Designing a minibinder against acyl carrier protein

The target is an acyl carrier protein from Pseudomonadota.

Target sequence: MNRVERERIVAFLRERILQRTGLPEARLDNDTPLTDLGIKSVDVVLISGEIEDHFDLEVDPVMMFEYRTVDAVADRLLVLLERA

Starting binder sequence: NEEEEELSEEERDERFQRLLIAFFKQDDDSEFVVEVGGEEVVMTYSQIRKLFRRNEDVVLKLLDLIFEEDGFDSPEDFIKSFVEAVIKKRRKQQ

Predicted starting complex, target first:
């Protein structure tokens, strides 16, 4: 079910972002640009590697610059997982 | 005054972002040539990207150079330094 997989992806992304930013969970909106949350390009590289390890995917760090929000990244990852 | 001014953290981050985009934008079959220890090594960008994904420790080390010293002038310089570092790391582990 796409809904369950998407929820898992969103939860994973949120956990990684909260770990790196120190934000309270309530302040992390899924449609806020990652740069506005305090995510730097180094964080993007590290999170991309964690996504690759967790989902067994090849992930291009540029994806997170292009898609920019938790929701957009999750939608893209769902597409990639369906193609795998 | 640009010649005397150091880059802010935000400018360094934007520079790194542009380097990554330029690197991942290249066609998989395009070749990059790097010299390591006086020897010429030819790799496709597909091969270099696989090394990039497998050597996060090297990537993080090169990022420190960007944030500390304005370490790279171009995407090609970044890629060259990365490939050199990976090859040297693997030679030491053999």
């Amino acid at each position: 079910m796409n809904r369950v997989e998407r929820e898992r992806i969103v939860a994973f992304l949120r956990e990684r972002i909260l770990q790196r930013t120190g934000l309270p969970e309530a302040r992390l909106d899924n449609d806020t640009p990652l740069t506005d949350l305090g995510i730097k390009s180094v964080d993007v590289v590290l999170i991309s590697g964690e996504i690759e390890d967790h989902f067994d995917l090849e992930v291009d760090p540029v994806m997170m610059f292009e898609y920019r929000t938790v929701d957009a990244v999750a939608d893209r990852l769902l597409v990639l997982l369906e193609r795998a | 005054n640009e010649e005397e001014e150091e880059l802010s953290e935000e400018e360094r981050d934007e520079r790194f972002q542009r380097l990554l985009i330029a690197f991942f934008k290249q066609d998989d079959d395009s070749e990059f040539v790097v010299e390591v220890g006086g020897e010429e090594v030819v790799m496709t960008y597909s091969q270099i990207r696989k090394l990039f994904r497998r050597n996060e420790d090297v990537v993080l080390k090169l990022l420190d150079l960007i944030f500390e010293e304005d370490g790279f002038d171009s995407p090609e310089d970044f890629i060259k330094s990365f490939v050199e570092a990976v090859i040297k790391k693997r030679r030491k582990q053999q």

All structures and outcomes here are computed, and none has been measured.

Is F16→T + V59→L predicted to outperform the starting binder, our first incumbent? Binder F16, in helix 1, rests on target S41 and V45, while binder V59, in helix 3, grazes V45. No, they perform about alike, so the incumbent stays. The binder shifts, T16 only brushes S41, and L59 reaches target V42. A gain may be offsetting a loss.

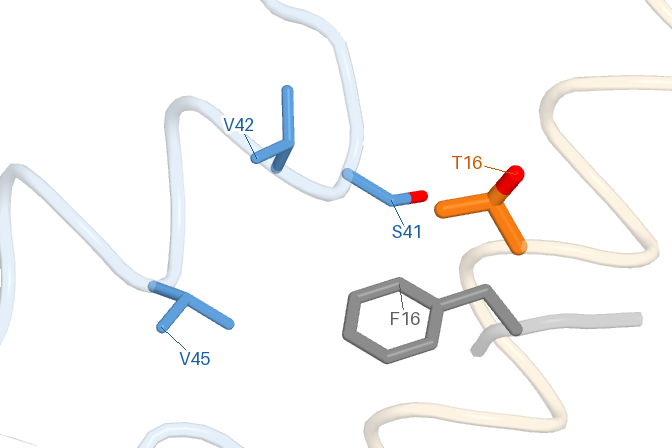
F16→T near target S41, V42 and V45, with the old side chain gray, the new one orange and target residues blue. In every panel, a dashed line is a polar contact in that particular model; a bond that most other predictions lack is treated as absent in the text.

Does D13→S + E56→Q bind more tightly in the model? Binder D13, in helix 1, lies against target K40 and S41 and hydrogen-bonds to S41, including its backbone. Binder E56, in helix 3, skims target V45 and G49. No, less tightly. The model cannot place this design reliably; perhaps serine is too short to keep aspartate's hydrogen bonds.

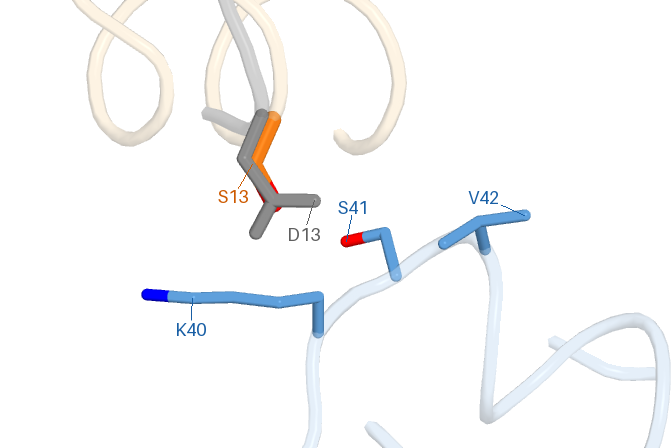
D13→S, overlaid on the incumbent's pose, near target K40, S41 and V42.

What is the likely effect of D13→T + F16→L? Both original binder residues contact target S41, with D13 also meeting K40 and F16 meeting V45. Likely a loss in binding, with no dependable placement. Shortening the polar group and removing the ring together may loosen the hold around S41.

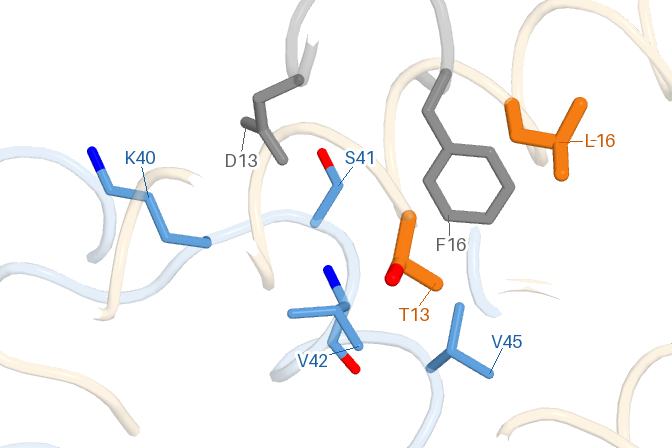
D13→T and F16→L, overlaid on the incumbent's pose, near target K40, S41, V42 and V45.

How does predicted affinity change with L7→M + F24→W + F52→M? Binder L7 is a loop residue with no lasting target contact, F24 in helix 1 covers target D60, P61 and V62, and F52 in helix 2 grazes P61. It falls. The binding arrangement becomes uncertain, and we cannot tell which replacement is responsible.

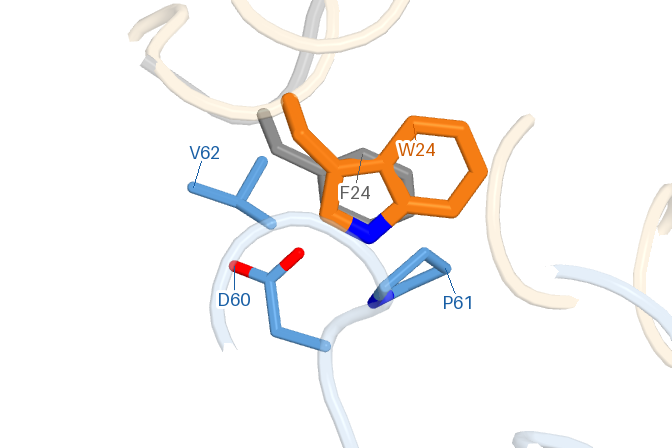
F24→W near target D60, P61 and V62.

Should we expect F16→W + F24→D to outperform the incumbent? These binder rings sit on separate target patches, F16 on S41 and V45, and F24 on D60 through V62. No, it underperforms, and its position is unresolved. Aspartate would bring a negative charge near target D60 while removing nonpolar surface, and tryptophan may crowd position 16.

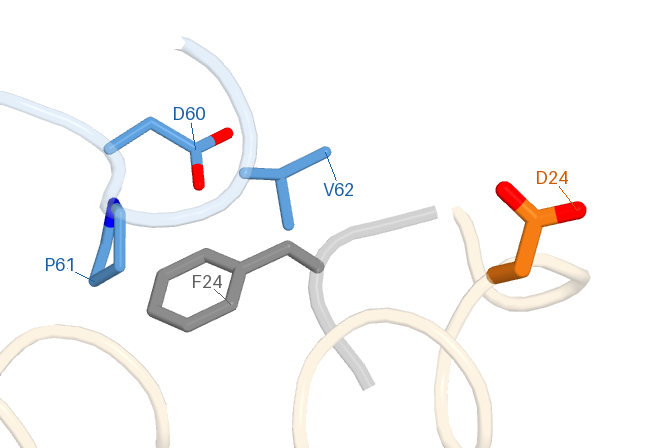
F24→D, overlaid on the incumbent's pose, near target D60, P61 and V62.

Is D13→I + L20→Y + F24→L predicted to bind more tightly? Along binder helix 1, D13 hydrogen-bonds to target S41, L20 touches V45 and F65, and F24 covers D60 through V62. No, less tightly, and no convincing arrangement emerges. Isoleucine's side chain cannot hydrogen-bond, though the bulkier tyrosine or the lost ring could matter as much.

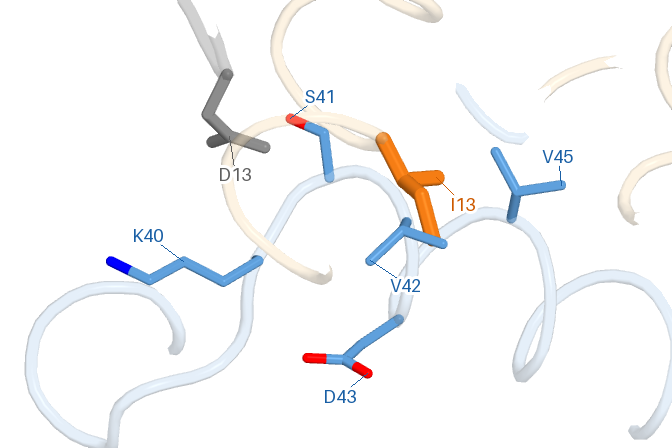
D13→I, overlaid on the incumbent's pose, near target K40, S41, V42, D43 and V45.

What would Q17→L + I21→L probably do? Both binder residues, a turn apart in helix 1, lean on target F65. Likely weaken binding. Leucine seems a natural partner for an aromatic ring, yet the model finds no trustworthy fit. Shape, or glutamine's polar tip, may count for more than added hydrophobicity.

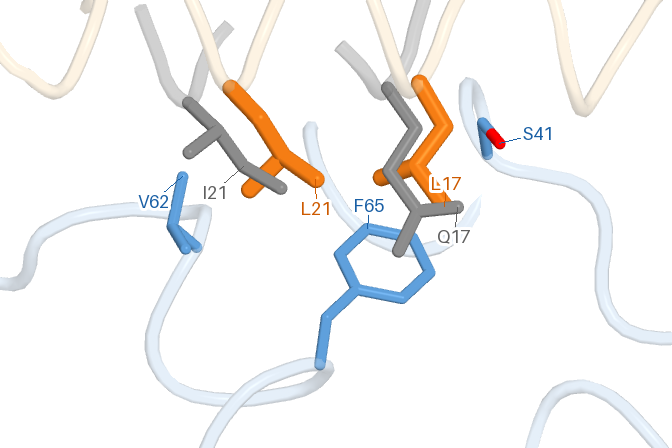
Q17→L and I21→L near target S41, V62 and F65.

Where does predicted affinity go with D13→N + Q17→E + L63→A? Binder D13 meets target K40 and S41, Q17 meets F65, and L63 in helix 3 meets V42. It goes down, leaving the placement in doubt. A charge beside F65 or the reduced cover over V42 could contribute, but neither is tested alone.

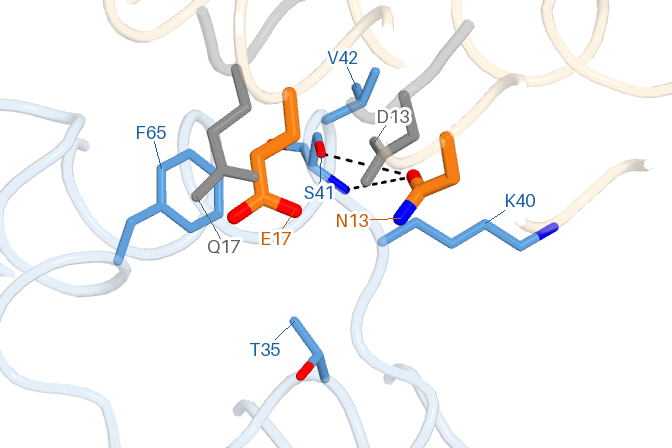
D13→N and Q17→E near target T35, K40, S41, V42 and F65.

Does F24→V + F52→M beat the incumbent in the model? Binder F24 spans target D60 through V62, and F52 just reaches P61. No, it underperforms, again without a settled position. Valine may be too small to cover the surface around P61, although the methionine shares suspicion.

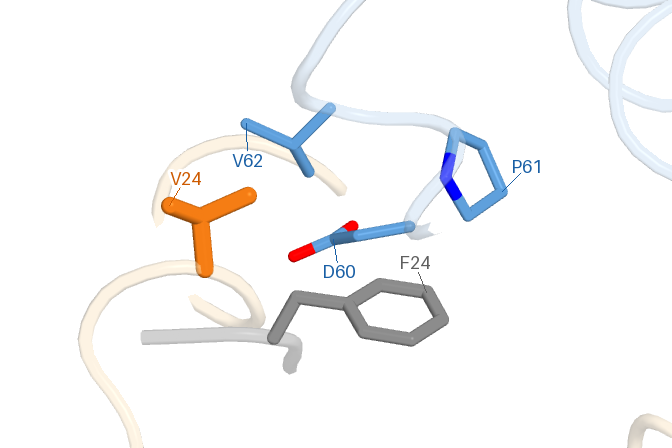
F24→V, overlaid on the incumbent's pose, near target D60, P61 and V62.

Would we expect tighter binding from F24→W + R53→Q + V59→L? Binder F24 lies on target D60 through V62, R53 in helix 2 forms salt bridges with target E52 and E58, and binder V59 grazes V45. Yes, tighter, and this design becomes the incumbent.

W24 keeps target D60 and P61. Q53 gives up the salt bridges but settles against V45 and G49 and hydrogen-bonds to S48, while L59 reaches V42. Binder E9 and K50 form new salt bridges with target K40 and E52, respectively, though binder D28 comes near the like-charged E58. A closer fit along the target helix may explain the gain. Since W24 and L59 each appeared earlier without a gain, credit belongs to the combination.

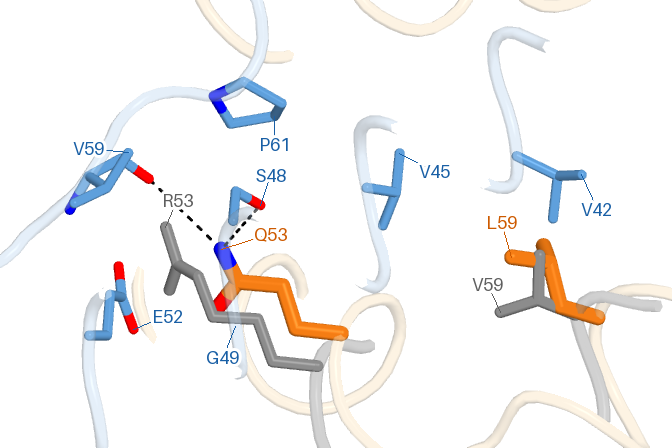
R53→Q and V59→L, with the old binder overlaid on the new pose, near target V42, V45, S48, G49, E52, V59 and P61.

What is the likely result of L20→I + Q47→E? Binder L20 sits against target V45 and F65, and Q47 in helix 2 has no persistent target contact. Likely a gain in binding, and both replacements are kept. I20 has the same partners, and E47 still has none. Elsewhere, binder Q17 hydrogen-bonds to target S41, Q53 hydrogen-bonds to E52, and I21 regains F65. Isoleucine's branching may seat the helix better.

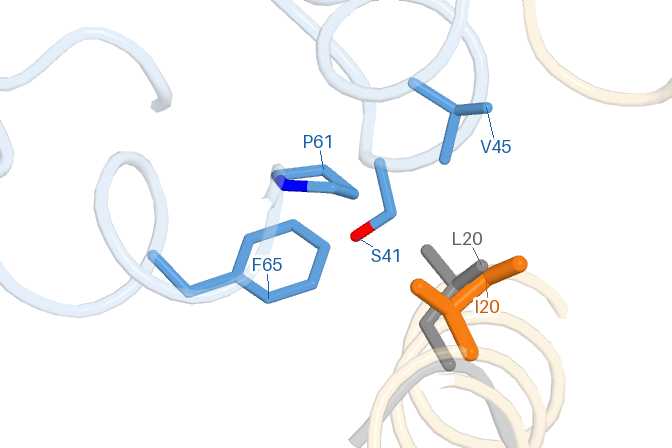
L20→I near target S41, V45, P61 and F65.

What happens to predicted affinity with D27→P + L63→V? Binder D27 is in a loop without regular target contact, and L63 rests on target V42. It rises, giving a new incumbent. P27 stays clear of the target and V63 only brushes V42, but binder L59 now reaches target L46. Proline may stiffen the loop, or the smaller valine may let helix 3 settle.

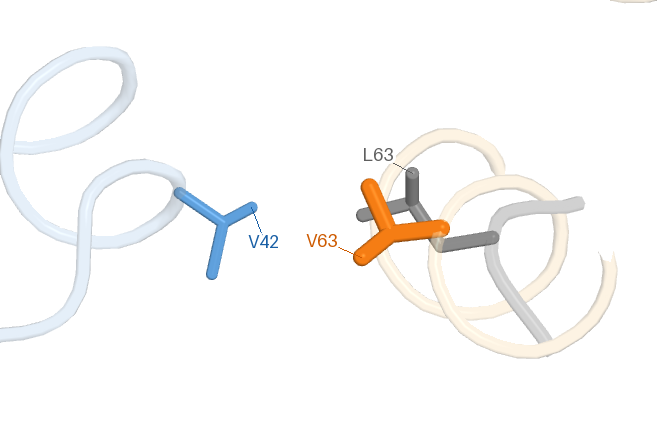
L63→V near target V42.

Is R49→K + F52→M + Q93→N expected to outperform that incumbent? Binder R49 in helix 2 and Q93 in helix 4 make no sustained target contact, while F52 now skims target V45 and L46. Yes, it outperforms, and all three carry forward. M52 skims the same pair, and K49 and N93 remain uninvolved, so contacts do not explain the gain. M52 also appeared in two losing designs, suggesting that its setting matters.

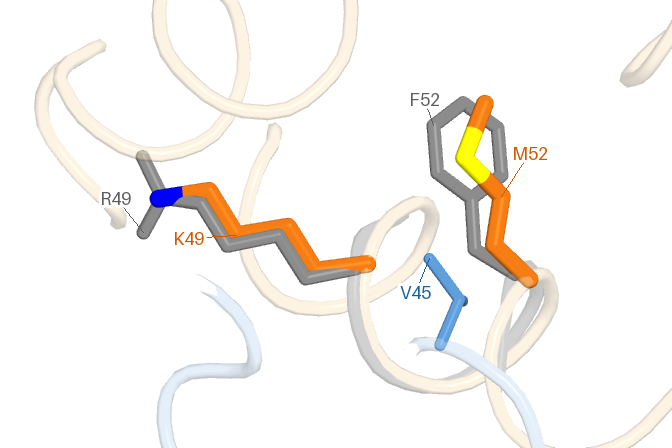
F52→M and R49→K, shown with target V45.

Does the model have F16→V + Q17→E + K50→E binding more tightly? Binder F16 now covers target S41, V42 and V45, Q17 hydrogen-bonds to S41 and touches F65, and K50 in helix 2 lightly meets E52 and E58. No, far less tightly. V16 retains only S41, E17 keeps F65 but loses the hydrogen bond, and E50 loses contact. Uncovering two target valines probably hurts, as may adding negative charge near an acidic patch.

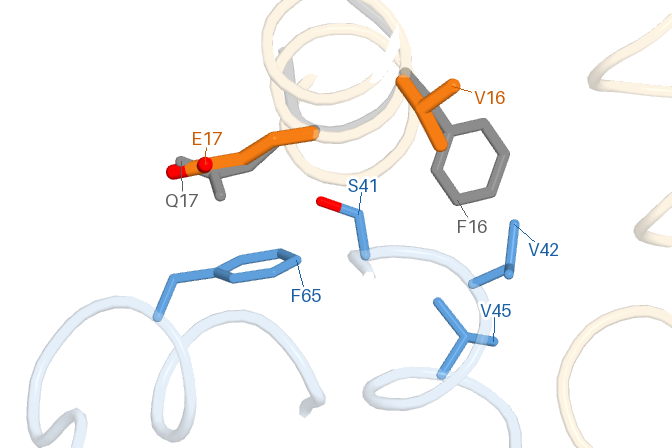
F16→V and Q17→E near target S41, V42, V45 and F65.

What is likely to follow from D13→N + N55→L + L60→V? Binder D13 hydrogen-bonds to target S41, N55 sits in a loop without steady target contact, and L60 in helix 3 touches V42. Likely no real change, so the incumbent stays. N13 touches K40 and still hydrogen-bonds with S41, including its backbone. L55 has no partner, and V60 only grazes V42. Asparagine's similar size and polarity may let it stand in for aspartate here.

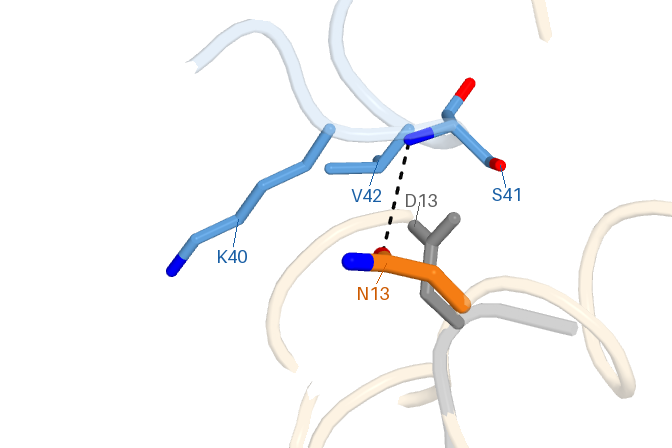
D13→N near target K40, S41 and V42.

How does predicted affinity respond to F16→S + R54→L + E56→D? Binder F16 covers target S41, V42 and V45. R54 in helix 2 forms salt bridges with target E52 and D53, while binder E56 forms one with target R20 and touches L46. It falls sharply. S16 scarcely reaches S41, L54 and D56 lose their partners, and binder Q17 loses its hydrogen bond to S41. Aspartate keeps glutamate's charge but apparently lacks its reach. Lost packing and lost salt bridges probably both contribute.

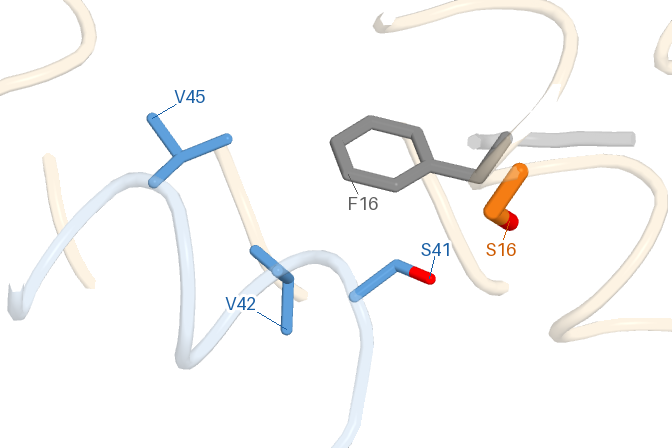
F16→S near target S41, V42 and V45.

Is E6→Q + F16→T predicted to outperform the incumbent? Binder E6 is a loop residue with no stable target contact, and F16 lies across target S41, V42 and V45. No, it underperforms. Q6 remains uninvolved, T16 keeps only S41, and binder Q17 again loses its hydrogen bond. New contacts from binder D13 and I20 around target K40 and S41 do not appear to compensate. The missing ring is the likelier cause; when threonine was tolerated earlier, V59→L came with it and may have masked the cost.

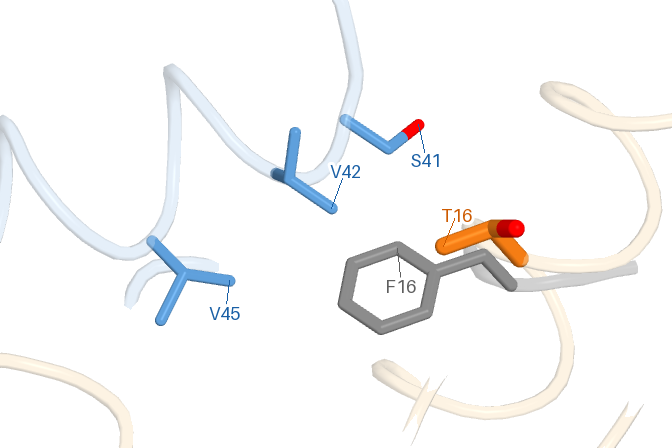
F16→T near target S41, V42 and V45.

The best design overall therefore combines L20→I + F24→W + D27→P + Q47→E + R49→K + F52→M + R53→Q + V59→L + L63→V + Q93→N. It is predicted to bind far better than the starting binder, with a confidently modelled interface.

Final binder sequence: NEEEEELSEEERDERFQRLIIAFWKQPDDSEFVVEVGGEEVVMTYSEIKKLMQRNEDVLLKLVDLIFEEDGFDSPEDFIKSFVEAVIKKRRKNQ

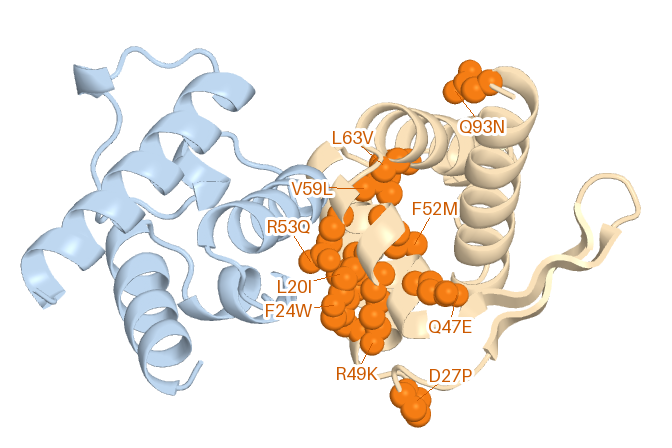
The whole final complex, with the target pale blue, the binder pale orange and side chains that differ from the start as orange spheres.

So what does this target want? The predictions favor nonpolar cover over its V42, V45, L46, P61 and F65. Binder helix 1 supplies phenylalanine at 16, isoleucines at 20 and 21, and a large aromatic at 24. Helix 3 adds leucine at 59, with leucine at 60 and valine at 63 meeting target V42.

Around that patch, the predictions favor polar side chains of suitable reach. Binder D13, for which asparagine can serve, and Q17 hydrogen-bond to target S41, and binder Q53 hydrogen-bonds to target S48 and the backbone of target V59. Binder R54 pairs with target E52 and D53, and binder E56 with target R20.

The predictions argue against shrinking the binder's rings at 16 and 24, placing glutamate at 17, or giving up the salt bridges at 54 and 56. Because every design changes several residues at once, these preferences are inferences from combinations.